Antibody variants against a phage tail assembly protein

The target is a phage tail assembly protein: MQTITLNNPITVDGISVSELSMREPTVGDMLAIECVEGEARKEVALAANLTSMPREVIEKLLIKDYVKIQKVLRDFLLPSEQRT

The starting antibody Fv, with its heavy and light chains each numbered sequentially: VH: EVQLLESGGGLVQPGGSLRLSCAASGFTSSSGGMSWVRQAPGKGLEWVSSIIGSFDWTYYADSVKGRFTISRDNSKNTLYLQMNSLRAEDTAVYYCARDIKDPGNKNKYSIVWGQGTTVTVSS VL: QAVLTQPASLSASPGASASLTCTLRSGFDIDDFDVYWYQQKPGSPPQYLLRYNSDSDKQQGSGVPSRFSGSKDASANAGILLISGLQSEDEADYYCMILQFWVFVFGGGTKLTVL

Here is the predicted structure of the unmutated complex.
């Protein structure tokens, strides 16, 4: 679980949200978005599932806040490697 | 030692096809990202395509979408780039690149580069 | 879409310092990105120099002399590569890069001449 602080809070059900919590994806999470067409749409779908937010909430984020989500997603999706 | 060796470059006519290969060695077993980056004569570096993880998500620069296909064979530690419908502007040195973890920060990356293979598209 | 801009060329004397800038297009904040720097000599592939996010989150490439360092200028929305104590072997092309998810965004490169 990693916390993402938004510079530009969003409103969810009348409550101001300035922070998102993103969990590590499972194989099931990757399969759940497999049928989504488009790289950007897949990213948004995955981010929505991992933060437990509706996709339309993620779509309301300013681009400069969304790049913070992208950093966390990249961190989760590239496993550690050791050089020989 | 991490080593990447590209092959398969050559001279080809516009509209033609070519397949590049990149043999990788010097890694312990794990999945990760591999990429193609190109450099046209006298120009800067341009990212072309990446293939990520065991789920094989692929990403392409707009300039090559629909014409190039990235793939890999993890059992051979080999990355491929199938290039179709080649154009003169595809003329470049093509580098294979591998994202690796920074030794001091497992969440950060650097790029290891191959030596490059030259693709020339002309009539 | 993120875009990085670098000056095409820069000259400096041996023993002096060179400050290479890498400016991020407005609409994005340089503070949100790790800035990666690469050195390329003629006929060779690029070589990793360093990554800079902050003074507490940075990494020097293996074998890269300490006279190479990174920083950011938030007011200019830019990453900075500082090369102090310039030597003739520092003459090369220098590229900055950021990652926007899986996309490598490169600057156009700066040719550093040591005169």
């Amino acid at each position: 679980m990693q916390t993402i602080t938004l510079n530009n809070p969003i409103t969810v059900d009348g409550i101001s949200v300035s922070e998102l919590s993103m969990r590590e994806p499972t194989v099931g999470d990757m399969l759940a978005i497999e049928c989504v067409e488009g790289e950007a749409r897949k990213e948004v779908a995955l981010a929505a599932n991992l933060t437990s937010m509706p996709r339309e909430v993620i779509e309301k984020l300013l681009i400069k806040d969304y790049v913070k989500i992208q950093k966390v997603l990249r961190d989760f999706l590239l496993p550690s490697e050791q050089r020989t | 030692e991490v080593q990447l060796l590209e092959s398969g470059g050559g001279l080809v006519q516009p509209g033609g096809s070519l397949r590049l290969s990149c043999a990788a060695s010097g890694f312990t077993s794990s999945s990760g990202g591999m990429s193609w980056v190109r450099q046209a004569p006298g120009k800067g570096l341009e990212w072309v395509s990446s293939i990520i993880g065991s789920f094989d998500w692929t990403y392409y620069a707009d300039s090559v979408k629909g014409r190039f296909t990235i793939s890999r064979d993890n059992s051979k530690n080999t990355l491929y780039l199938q290039m179709n419908s080649l154009r003169a502007e595809d003329t470049a040195v093509y580098y294979c690149a591998r994202d690796i973890k920074d030794p001091g920060n497992k969440n950060k990356y650097s790029i290891v580069w191959g030596q490059g293979t030259t693709v020339t598209v002309s009539s | 879409q993120a875009v990085l801009t670098q000056p095409a060329s820069l000259s400096a004397s041996p023993g002096a310092s060179a400050s290479l800038t890498c400016t991020l297009r407005s609409g994005f904040d340089i503070d949100d990105f790790d800035v990666y720097w690469y050195q390329q000599k003629p006929g060779s592939p690029p070589q990793y120099l360093l990554r800079y996010n902050s003074d507490s989150d940075k990494q020097q490439g293996s074998g890269v002399p300490s006279r190479f360092s990174g920083s950011k200028d938030a007011s200019a929305n830019a990453g900075i590569l500082l090369i102090s104590g310039l030597q003739s072997e520092d003459e090369a092309d220098y590229y900055c890069m950021i990652l926007q998810f899986w996309v490598f965004v490169f600057g156009g490169g700066t040719k550093l001449t040591v005169l």

All structures and binding effects described here are computed predictions, not laboratory measurements.

What happens when the heavy chain takes S to N at position 31 and G to A at position 33? In CDR-H1, S31 grazes target P79 and E81, and G33 grazes target L78.

Prediction: This variant is expected to be a stronger binder and becomes the parent, the design on which further mutations are made. Heavy N31 brushes only target P79, A33 brushes target L78, and some packing elsewhere is lost. The contacts do not explain the gain, and neither mutation can be credited alone.

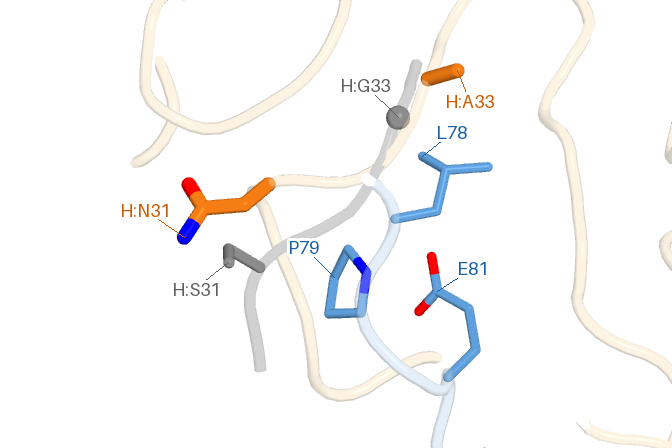
Heavy S to N at position 31 and G to A at position 33, with old side chains gray, new ones orange, and target L78, P79 and E81 blue. Throughout, dashed lines are the polar contacts of just the one model drawn; the text counts only contacts that most of the models share.

What about heavy Y to R at position 59 together with heavy P to Y at position 103? Y59, in CDR-H2, rests against target E39 and hydrogen bonds to E43, while P103, in CDR-H3, has no lasting contact.

Prediction: Predicted binding is about the same, and the parent stays. Heavy R59 forms salt bridges with both glutamates, and heavy Y103 meets target S80. The new charge pairs may only repay the cost of shedding water and giving up the tyrosine.

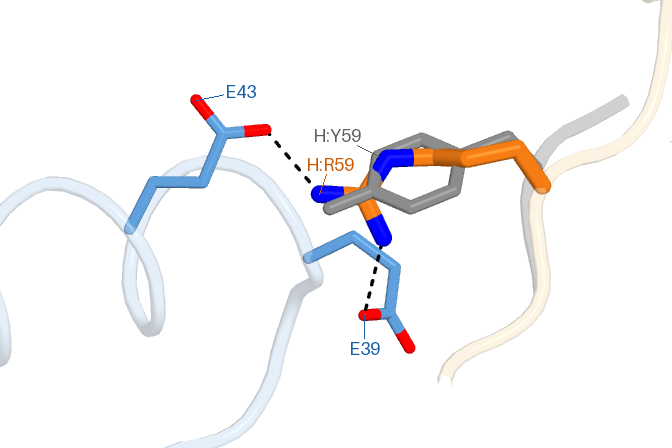
Heavy Y to R at position 59, with target E39 and E43.

How does light CDR-L3 respond to F to S at position 101 and W to Y at position 102? F101 lies against target E43, Q70, L73 and R74, and W102 against target R74, L77 and L78.

Prediction: The variant comes out far behind in the prediction and is dropped. It has no reliable modelled placement on the target, so new contacts cannot be read. Lost nonpolar bulk is a plausible cause, though the two mutations are not separated.

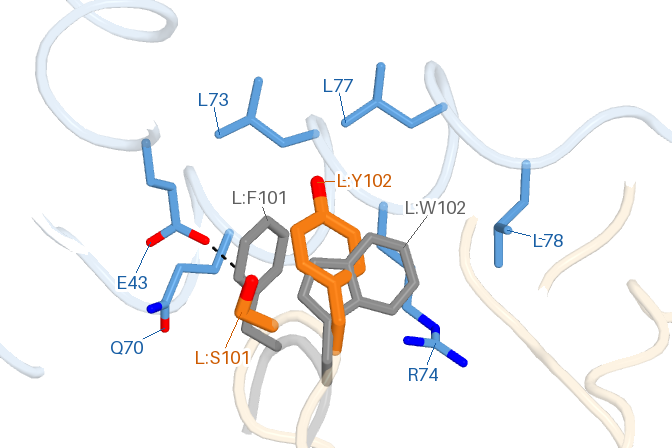
Light F to S at position 101 and W to Y at position 102, with target E43, Q70, L73, R74, L77 and L78.

What follows from heavy F to Y at position 27 and light F to H at position 101? Heavy F27, in CDR-H1, skims target E81 through T84, and light F101 sits among target E43, Q70, L73 and R74.

Prediction: Predicted binding is much weaker, and the parent stays. Again no trustworthy complex emerges. Histidine may be too small and polar for the phenylalanine's site, but the heavy mutation could also contribute.

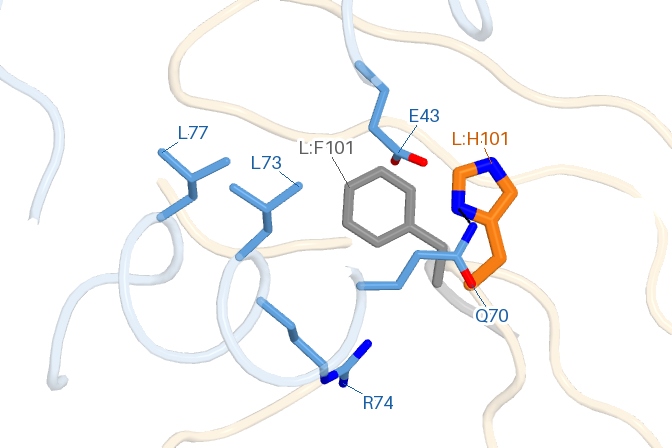
Light F to H at position 101, with target E43, Q70, L73, R74 and L77.

What does heavy N to F at position 107 do? This CDR-H3 asparagine leans on target D75.

Prediction: The variant is predicted to bind more tightly and becomes the parent. Heavy F107 reaches target Q2, K71, V72 and D75, and its backbone hydrogen bonds to D75, although heavy Y59 loses its bond to target E43. The ring probably covers the valine and the lysine's hydrocarbon stem, which asparagine leaves unused.

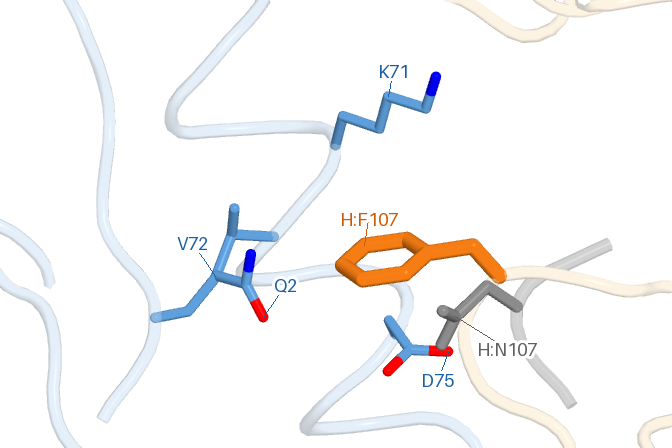
Heavy N to F at position 107, with target Q2, K71, V72 and D75.

How do heavy D to W at position 102 and light N to D at position 53 fare together? Heavy D102, in CDR-H3, forms a salt bridge with target R83, and light N53, in CDR-L2, just reaches target K71.

Prediction: They are about level with the parent by the score and are not kept. Heavy W102 lies against target E81 and R83, light D53 remains marginal, and heavy G26 loses its backbone bond to target T84. New packing seems to balance lost polar contacts.

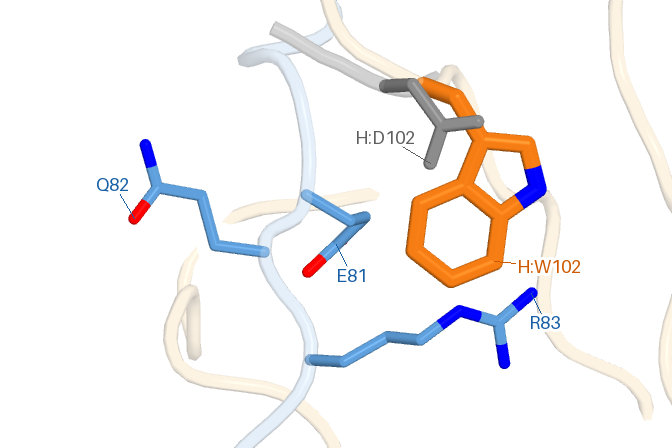
Heavy D to W at position 102, with target E81, Q82 and R83.

What is the effect of heavy G to D at position 32? This CDR-H1 glycine makes faint contact with target L78, P79 and E81.

Prediction: The variant is expected to be a weaker binder, so glycine stays. The aspartate puts negative charge beside target E81, and heavy G26 and T28 lose hydrogen bonds to target T84 and Q82. Repulsion likely unsettles the target's terminal loop.

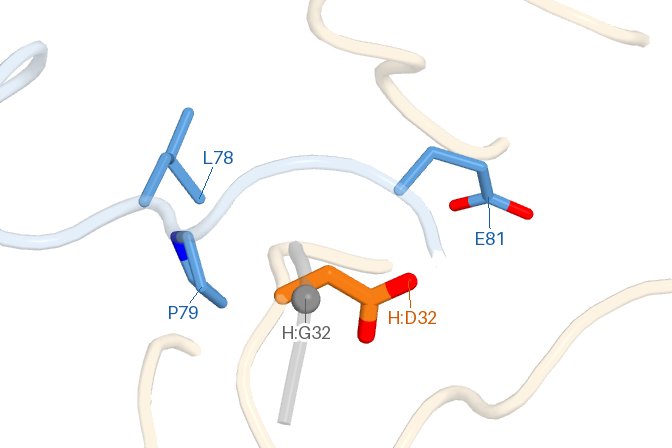
Heavy G to D at position 32, with target L78, P79 and E81.

What if the only mutation is light F to L at position 101? The ring contacts target E43, Q70, L73 and R74, and the backbone hydrogen bonds to R74.

Prediction: Leucine is inferior by the score and is not kept. It retains target E43, Q70 and the backbone bond but no longer packs against L73 or R74. Being nonpolar appears insufficient here without the ring's reach and flat face.

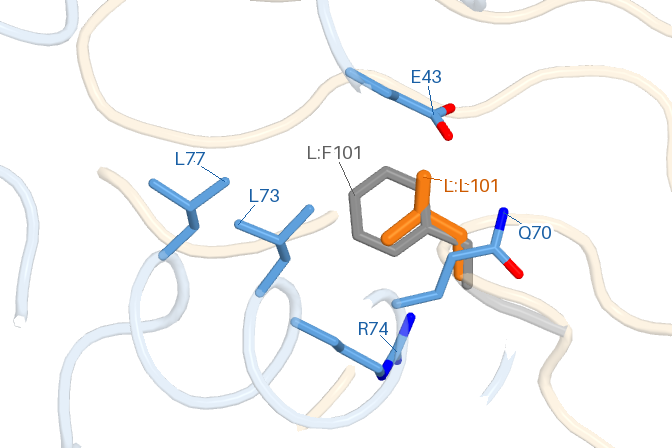
Light F to L at position 101, with target E43, Q70, L73, R74 and L77.

How does heavy I to M at position 100 compare? This CDR-H3 isoleucine rests against target E81.

Prediction: Predicted binding is essentially unchanged, and the parent stays. Methionine meets the same glutamate, so one nonpolar side chain apparently stands in for the other.

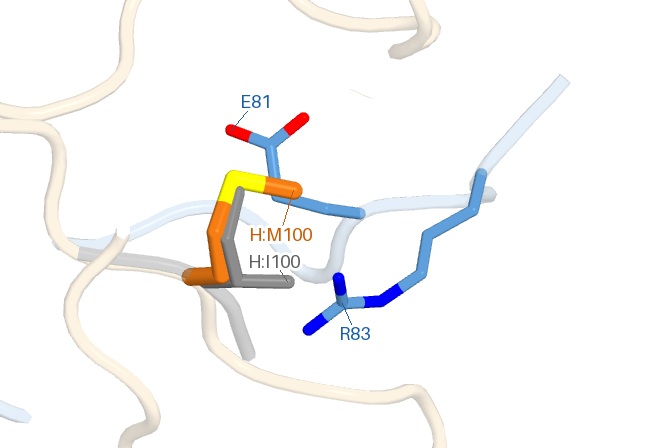
Heavy I to M at position 100, with target E81 and R83.

What comes of light W to L at position 102? The tryptophan covers target R74, L77 and L78.

Prediction: The variant comes out about even in the prediction and is not adopted. Light L102 only grazes target R74, and some other contacts lapse, but heavy I52 now meets target L77 and L78, and heavy F55 meets target V27. The heavy chain may compensate for the missing ring. This tolerance hints that light position 101 matters more in the earlier CDR-L3 double mutation.

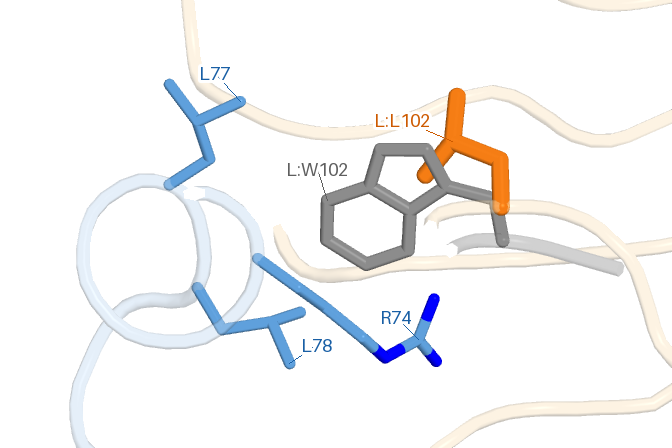
Light W to L at position 102, with target R74, L77 and L78.

What happens with heavy D to L at position 99? This CDR-H3 aspartate forms a salt bridge with target R74 and touches L78.

Prediction: Predicted binding is stronger, and this is the new parent. Leucine keeps the contact with target L78 and gives up the salt bridge. Heavy W57, T58 and Y59 gain contacts with target K42, E39 and E43, respectively, while light D34 and L99 lose theirs with target K71 and R74. Burying a charge beside the target's leucine may cost more than the salt bridge returns.

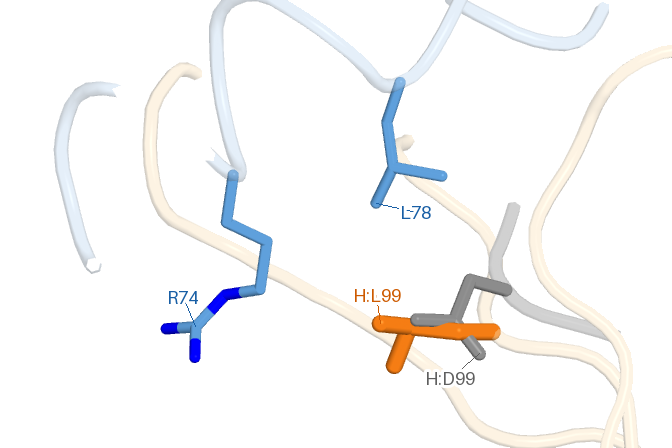
Heavy D to L at position 99, with target R74 and L78.

What about heavy I to M at position 100 combined with heavy N to E at position 105? I100 touches target E81, while N105, also in CDR-H3, has no persistent contact.

Prediction: The pair comes out ahead in the prediction, and both mutations are carried forward. Heavy M100 still touches target E81, and heavy E105 finds no steady partner. Heavy S110 gains a hydrogen bond to target R83 as heavy T58 loses its bond to target E39. Methionine's earlier neutral result points toward the glutamate or the combination, but the parent has changed since, and the contacts offer no clear explanation.

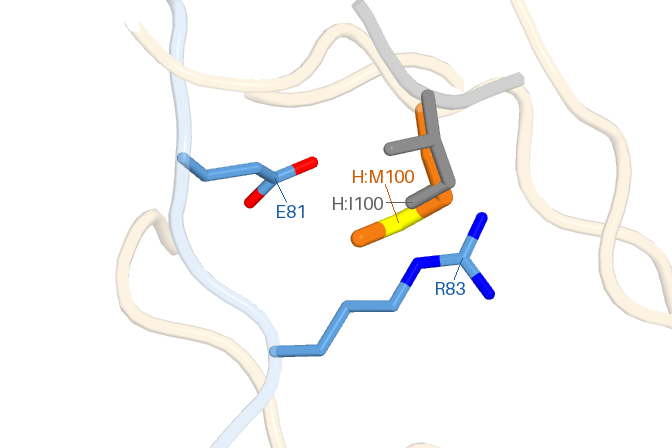
Heavy I to M at position 100, with target E81 and R83.

How does light D to N at position 32 fare? This CDR-L1 aspartate lies against target K68 in a salt bridge, and its backbone hydrogen bonds to target K71.

Prediction: The variant is predicted to bind about as tightly, and the parent stays. Asparagine keeps the packing and the backbone bond, and trades the salt bridge for a hydrogen bond to the backbone of target K64. The exchange appears roughly even.

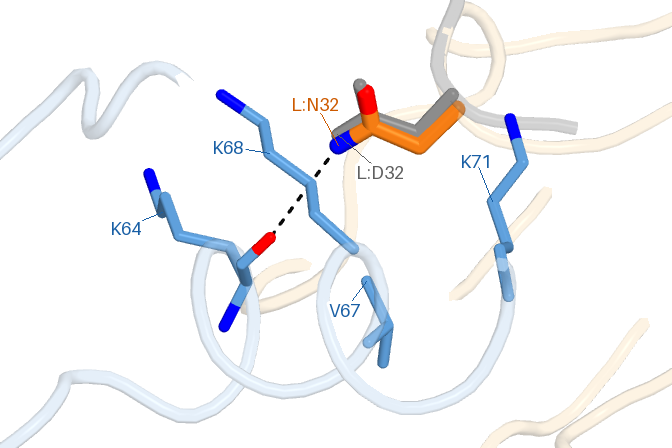
Light D to N at position 32, with target K64, V67, K68 and K71.

What does light F to E at position 33 do? This CDR-L1 ring sits on target V67.

Prediction: The variant is predicted to bind more weakly and is set aside. Glutamate pairs with target K71, but the V67 packing goes, as does the salt bridge between light D32 and target K68. The new charge pair seems unable to repay those losses.

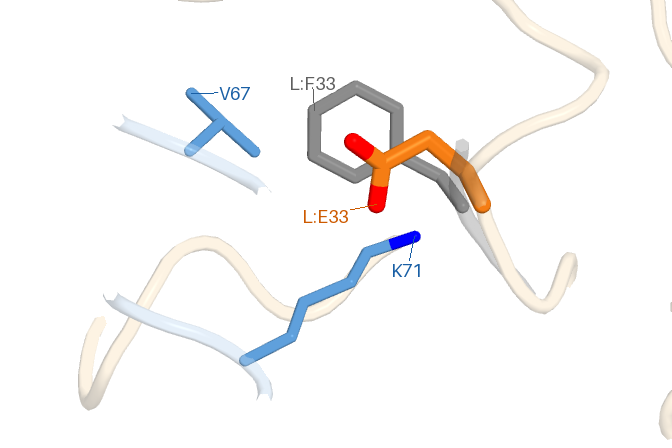
Light F to E at position 33, with target V67 and K71.

What results from light F to T at position 101? The parent's ring still contacts target E43, Q70, L73 and R74.

Prediction: Threonine comes out behind in the prediction, so phenylalanine stays. At this position only the backbone hydrogen bond to target R74 survives, although heavy M100 gains contact with target R83. Threonine is probably too short to fill the site.

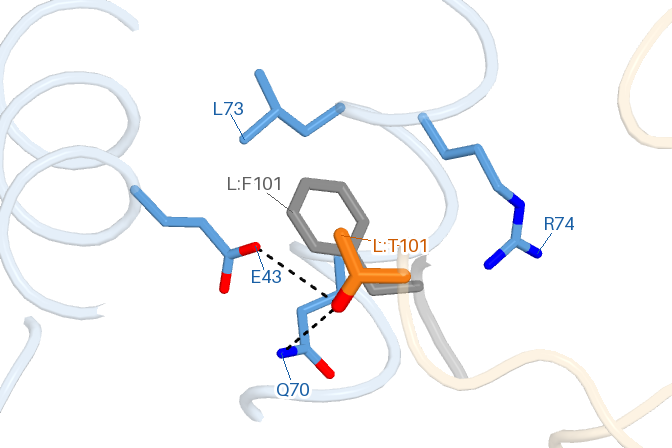
Light F to T at position 101, with target E43, Q70, L73 and R74.

How does light F to L at position 33 compare? The phenylalanine's partner is again target V67.

Prediction: Predicted binding is weaker, and the parent stays. Leucine scarcely reaches the valine, and light D32 again loses its salt bridge to target K68. Both replacements suggest that the ring covers the valine and also positions its own neighbor.

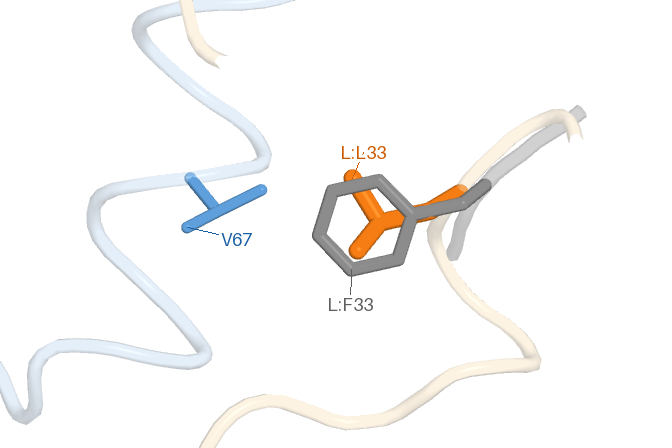
Light F to L at position 33, with target V67.

The best design overall is expected to be a much stronger binder than the start, and its interface is modelled with confidence. Its mutations are all in the heavy chain: S to N at position 31, G to A at 33, D to L at 99, I to M at 100, N to E at 105 and N to F at 107.

Its sequence: VH: EVQLLESGGGLVQPGGSLRLSCAASGFTSSNGAMSWVRQAPGKGLEWVSSIIGSFDWTYYADSVKGRFTISRDNSKNTLYLQMNSLRAEDTAVYYCARLMKDPGEKFKYSIVWGQGTTVTVSS VL: QAVLTQPASLSASPGASASLTCTLRSGFDIDDFDVYWYQQKPGSPPQYLLRYNSDSDKQQGSGVPSRFSGSKDASANAGILLISGLQSEDEADYYCMILQFWVFVFGGGTKLTVL

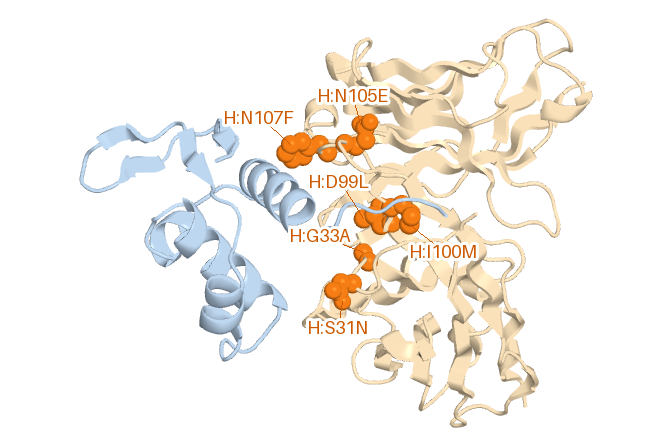
The whole final complex, with the target pale blue, the binder pale orange and side chains that differ from the start as orange spheres.

Against this target, the predictions favor nonpolar cover along the mostly helical stretch from V67 to L78. That means phenylalanine at light 101 against target L73 and R74, at light 33 against target V67, and at heavy 107 against target K71 and V72, plus leucine at heavy 99 beside target L78. Light 102 accepts either tryptophan or leucine. Heavy F55 and W57 cover the patch around target M30, while heavy G26, T28, R98 and K101 hold the target's terminal loop through polar contacts, though none of these is varied.

The predictions disfavor smaller or more polar side chains at light 101 and 33, and an acid replacing the glycine at heavy 32, near target E81. They also give little reason to pursue salt bridges for their own sake: variants that add them at heavy 59 or light 33 gain nothing, and those that remove them at heavy 99 or light 32 lose no ground.